User: The target is the serine/threonine-protein kinase BtrW from Planctomycetota.

Target sequence: MMWSEQAPISLRIFSLPAQLPVVRAAVEKTCELLGFDDQTTGQVVLSVDEALTNIIKHAYKSACDRPIEIELSVLETEALPALRISLRDYGCWVDPSLIRSRDLHDIRPGGLGVHIMKNCMDSVDYRQADGGGTLLTMTKNLPVQAREA

Starting minibinder: MSIEEIVEYIRLRVKGNPANARIIFESIIKDMDDEEMKKALQEHLDKMSDDDEEEVEELIDLLMELYRRRKR

Predicted starting complex, target first:
């Protein structure tokens, strides 16, 4: 594996929906190079799409001229190396604890996406960022075969 | 969210990306507490091709029917 926490891939886009396919392609290729199978790649890509949609729709109120900063890196922990994906926005904080995942009837608009992200990824963490906005960090553990092969 | 909102969410994510259906339904099934509903949806999902939008709509119809029965 050639990537590490010291050499992340960084993307800066605007909240313009036409730019999302570029982010999707970068994530998809990264998953391919890390050895994820097609299903896991789909889970990661869908989770990134949901996160980007939430930023555009809820943090930025569908404005198309706001920055989104994406970082792709590999966590090199002794136990479980993982793909880490972070997304930073500069919009309104949306507290994810207000989203109930046990009963689909209680999920607010946009909350189903967070529910799906939590089921697809190994971790999902939302934090209020210094200087405003939200930092979302998601991880997906690398496949065992990729680590040994 | 109402079942109608859930269905609209699914349809928006599947349009042009029918493989998303499997990912979304597996997530929904994982969190169900009704074992009969989980089994019915999983059996249908196991037979589904990733590229067939008609099969996705059949799965959505099954979800709506099971959701209606659950409330009774």

Model: All structures and binding outcomes here are predictions from modelled complexes, not measurements.

User: Say we engineer Y9N and I24L into the binder. Gain, loss, or no real change in binding?

Model: A large predicted loss. In the starting binder, Y9 hydrogen-bonds to target E50 and lies against L112, G113 and I116, while binder I24 also touches I116. The mutant cannot be placed reliably. Losing the aromatic ring may be the cause, but neither replacement is isolated.

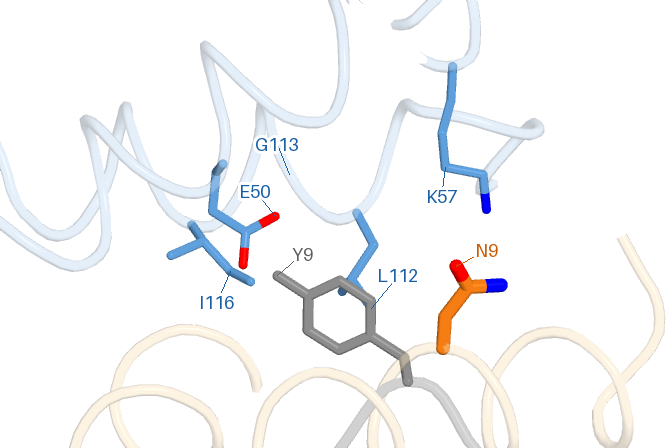
Y9N, with the old side chain gray, the new one orange, and target residues including E50, L112 and I116 blue. Each close-up shows one of several predicted models, with close polar atoms joined by dashes; some don't hold up in repeat predictions, and the text doesn't count them.

User: Is it true, as my colleague thinks, that the S27T mutant binds more poorly than the running best?

Model: No, predicted binding is comparable. On helix 2, threonine reaches target I116 but gives up serine's hydrogen bonds to N119, possibly an even trade. S27 stays.

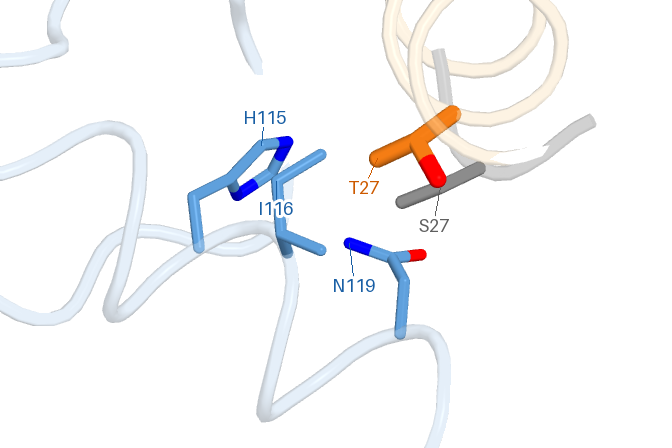
S27T beside target H115, I116 and N119.

User: How does D31L affect the thermodynamic favourability of binding?

Model: It goes up in the prediction. On helix 2, D31 hydrogen-bonds to target H115 and N119, whereas leucine rests against L104 and H115. Covering the nonpolar L104 probably outweighs those bonds. This becomes the running best.

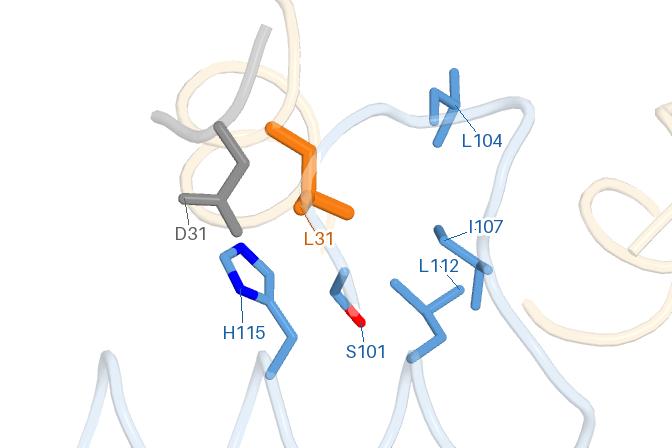
D31L near target L104, I107 and H115, with the old binder overlaid on the new pose.

User: Do Y9H and L31N leave binding unchanged?

Model: No, predicted binding goes down. H9 keeps the hydrogen bond to target E50 but loses I116. N31 bonds to target H115 but loses L104. Both shed nonpolar contact, which may explain the drop.

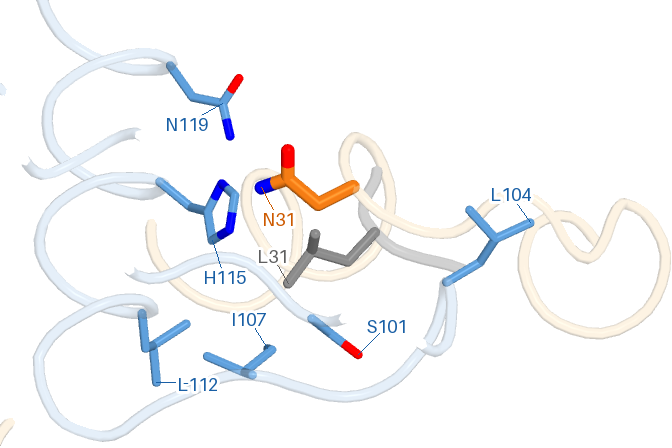
L31N near target L104, H115 and N119.

User: Say we introduce M1Y and L31F. Gain, loss, or no real change?

Model: A large predicted loss. The binder's M1 pairs backbone to backbone with target I107, while tyrosine instead contacts G111, L112 and H115. F31 touches target H115 and N119 but leaves L104. The binder shifts, suggesting that the original arrangement cannot accommodate both rings.

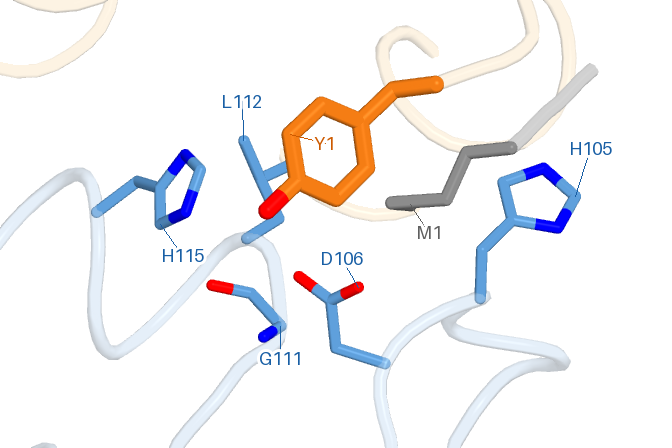
M1Y near target G111, L112 and H115, with the old binder overlaid on the new pose.

User: My colleague thinks Y9F with S27T binds more poorly than the running best. Is that so?

Model: No, it is predicted to bind more strongly. F9, on helix 1, loses the hydrogen bond to target E50 but keeps L112 and I116. T27 sits against target H115 and I116 and bonds to N119. Since S27T alone is neutral earlier, a more nonpolar ring may be what helps, though the background differs. Both replacements carry forward.

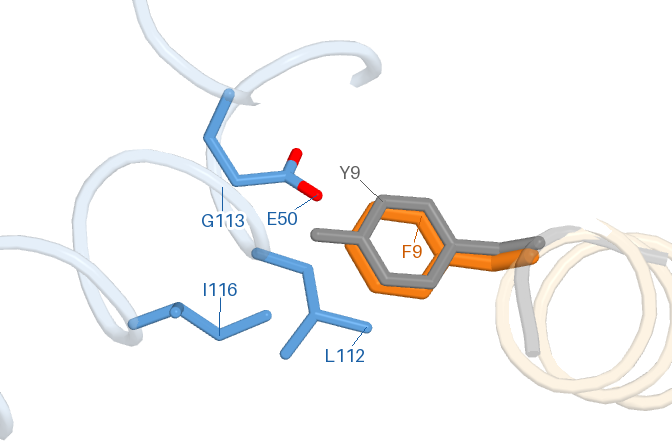
Y9F beside target E50, L112 and I116.

User: How do Y67Q and R70A affect the favourability of binding?

Model: It is essentially unaffected in the model. On helix 4, Y67 leans on target L104 and H105, and R70 hydrogen-bonds to that histidine. Glutamine only grazes L104 and alanine makes no lasting contact, so these interactions seem dispensable. Neither replacement is kept.

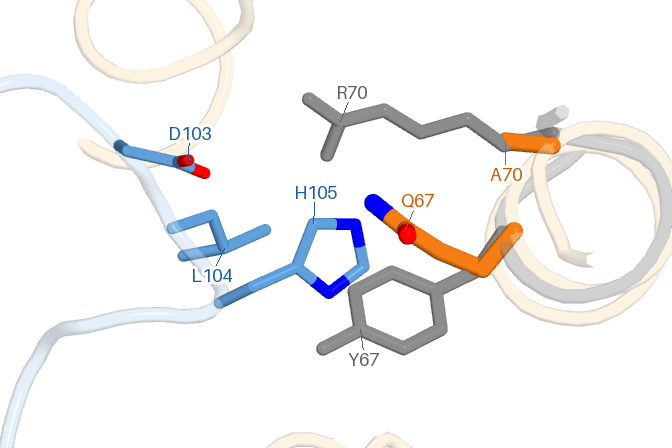
Y67Q and R70A near target D103, L104 and H105.

User: Do M1F and R72V leave binding unchanged?

Model: No, computed binding goes down. F1 keeps the backbone bond to target I107, but its packing moves from I107 to R108 and P109. Binder position 72 has no stable contact either way, making M1F the likelier cause.

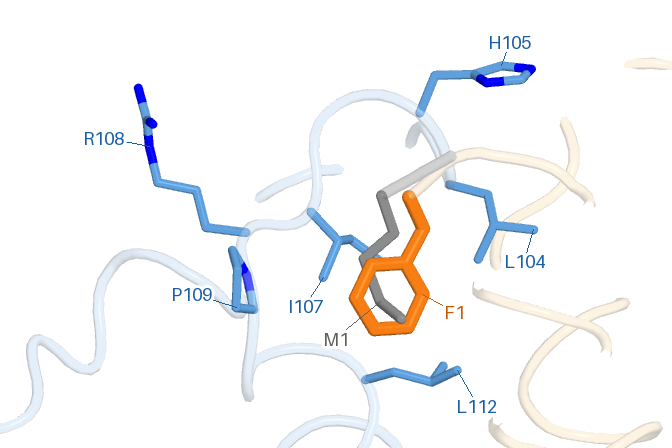
M1F beside target I107, R108, P109 and L112.

User: Say we engineer in G16V and D33K. Gain, loss, or no real change?

Model: A predicted gain. V16, on helix 1, reaches target R24, which glycine does not. In a binder loop, D33 lies near the equally negative target D103, while lysine settles against it. Added packing and relief of repulsion could each contribute. Both join the running best.

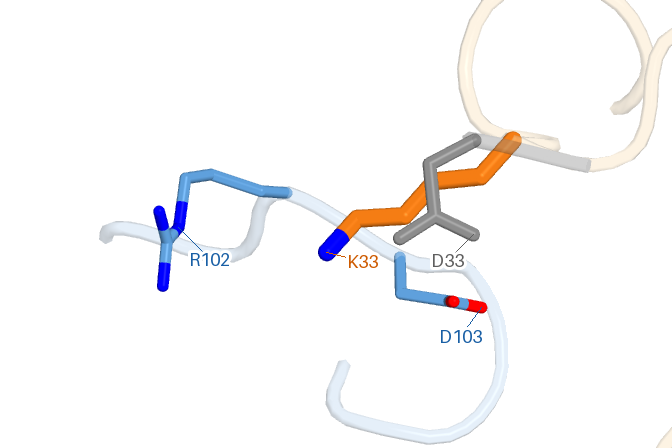
D33K beside target R102 and D103.

User: Does the L12E mutant bind more poorly, as my colleague thinks?

Model: No, modelled binding is comparable. L12, on helix 1, has no persistent contact, and glutamate only brushes target K57, apparently too little for a useful charge pair. L12 stays.

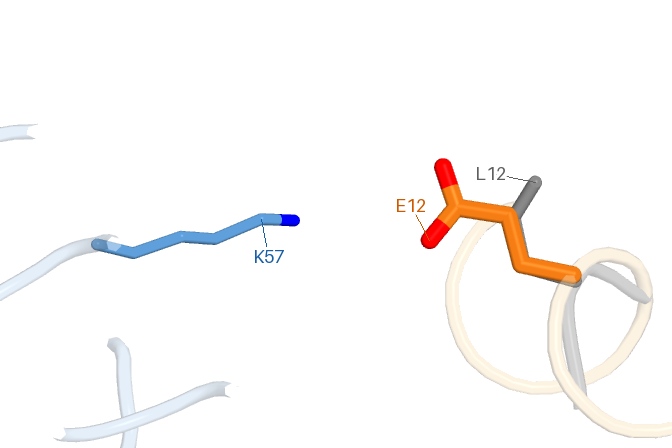
L12E near target K57.

User: What does T27K do to the favourability of binding?

Model: It goes down sharply in the prediction. Lysine still touches target I116 and bonds to N119, but loses H115. Elsewhere, binder V16 trades packing against target R24 for a backbone hydrogen bond. These contacts hardly explain so large a drop; perhaps a long, charged chain is costly beside nonpolar I116.

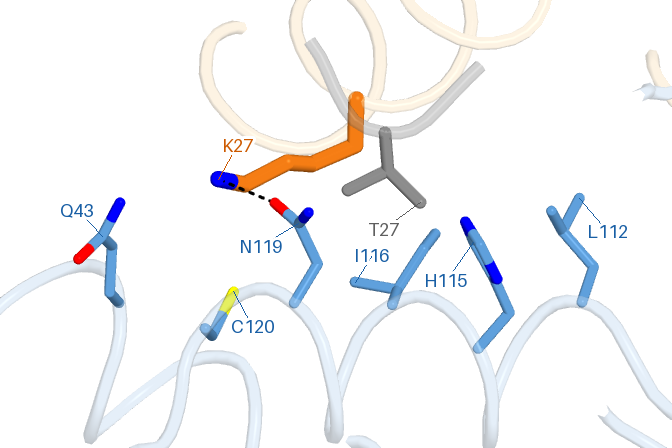
T27K among target H115, I116 and N119.

User: Do M48F and E65K leave binding unchanged?

Model: Yes, about unchanged in the model. Neither the loop position 48 nor position 65 on helix 4 engages the target, before or after. The running best stands.

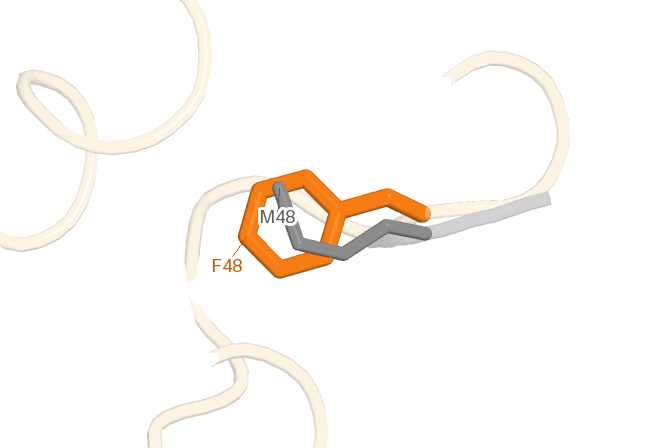
M48F, with no target residue close enough to draw.

User: Say we make I6Y and Y67M. Gain, loss, or no real change?

Model: No real change is predicted. On helix 1, Y6 keeps isoleucine's contact with target L104, bonds to its backbone and reaches L112. M67 loses target H105, and binder L31 loses its backbone bond to L104. These changes may cancel, and neither replacement is kept.

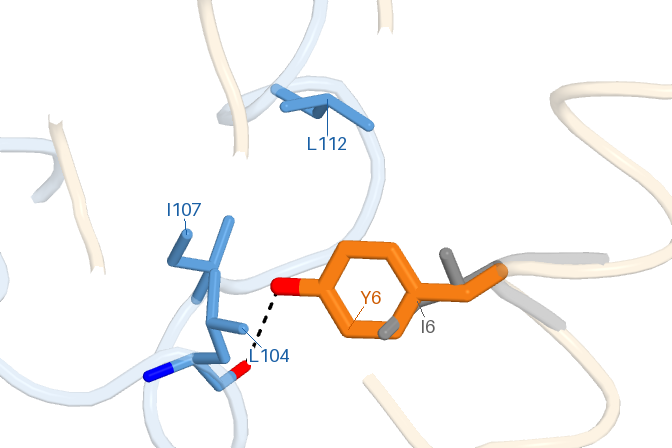
I6Y beside target L104, I107 and L112.

User: My colleague expects F9H with E53V to bind more poorly than the running best. Do you agree?

Model: No, predicted binding is comparable. H9 loses target I116 but hydrogen-bonds to E50, and new contacts from binder R13 and I24 may compensate. Binder position 53 stays out of the interface. This hints that L31N drives the earlier loss alongside Y9H. The running best keeps F9 and E53.

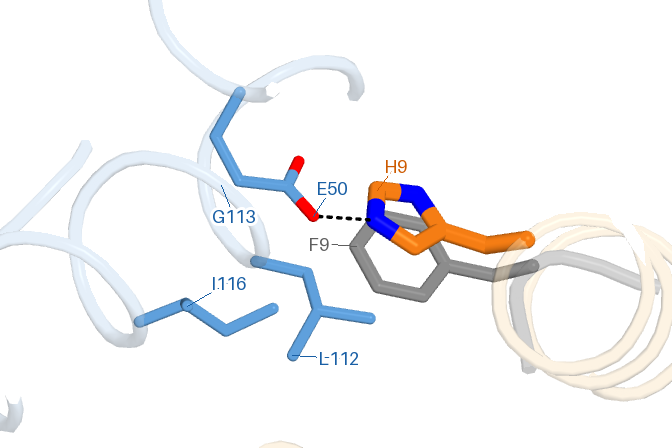
F9H beside target E50, L112 and I116.

User: How do M1L and F9Y affect the favourability of binding?

Model: It goes down in the model. L1 keeps methionine's contacts with target I107, and Y9 keeps the ring's packing while adding a hydrogen bond to target E50. The contacts do not explain the loss.

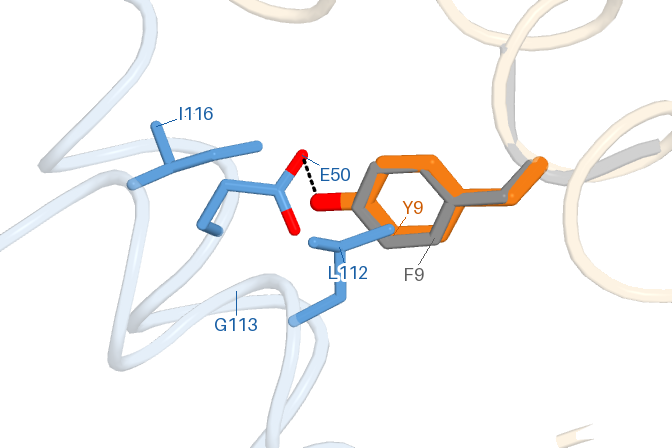
F9Y beside target E50, L112 and I116.

User: Do M1L and V16F leave binding unchanged?

Model: No, predicted binding goes down. L1 still holds target I107, and F16 touches target R24 as valine does, so the contacts give no clear reason. M1L is shared with the previous mutant, which casts suspicion on it without isolating it.

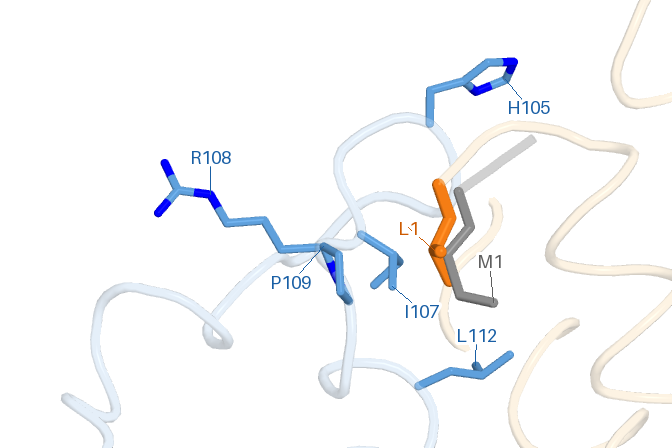
M1L near target I107, P109 and L112.

User: Which design is best overall?

Model: The one carrying Y9F, G16V, S27T, D31L and D33K. It is predicted to bind far better than the start, with a confidently modelled interface.

Its sequence: MSIEEIVEFIRLRVKVNPANARIIFETIIKLMKDEEMKKALQEHLDKMSDDDEEEVEELIDLLMELYRRRKR

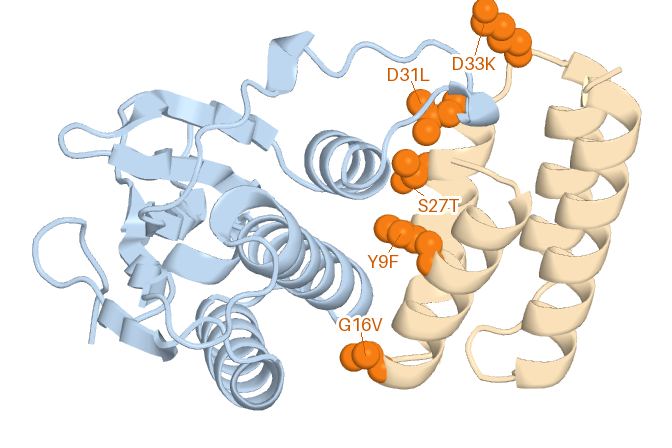
The final complex, with the target pale blue, the binder pale orange, and side chains that differ from the start as orange spheres.

User: What does this target want from a binder?

Model: The predictions favour nonpolar cover over target L104, I107, L112 and I116. The clearest case is leucine at binder position 31, the only replacement that helps when made alone. Position 9 suits a ring, with phenylalanine and histidine faring similarly, and position 27 suits a small serine or threonine beside target N119. Methionine is favoured at position 1, against target I107: every mutant replacing it fares worse, though each carries a second change.

Around these, the best design keeps binder R13 in a salt bridge with target E50, and binder I23 against target Q43 and L46. Valine at 16 and lysine at 33, facing target R24 and D103, help as a pair.

The predictions argue against lysine at 27 and, less certainly, against asparagine at 9, polar or aromatic residues at 31, and a negative charge beside target D103. The replacements at binder positions 12, 48, 53, 65, 67 and 70 appear to matter little.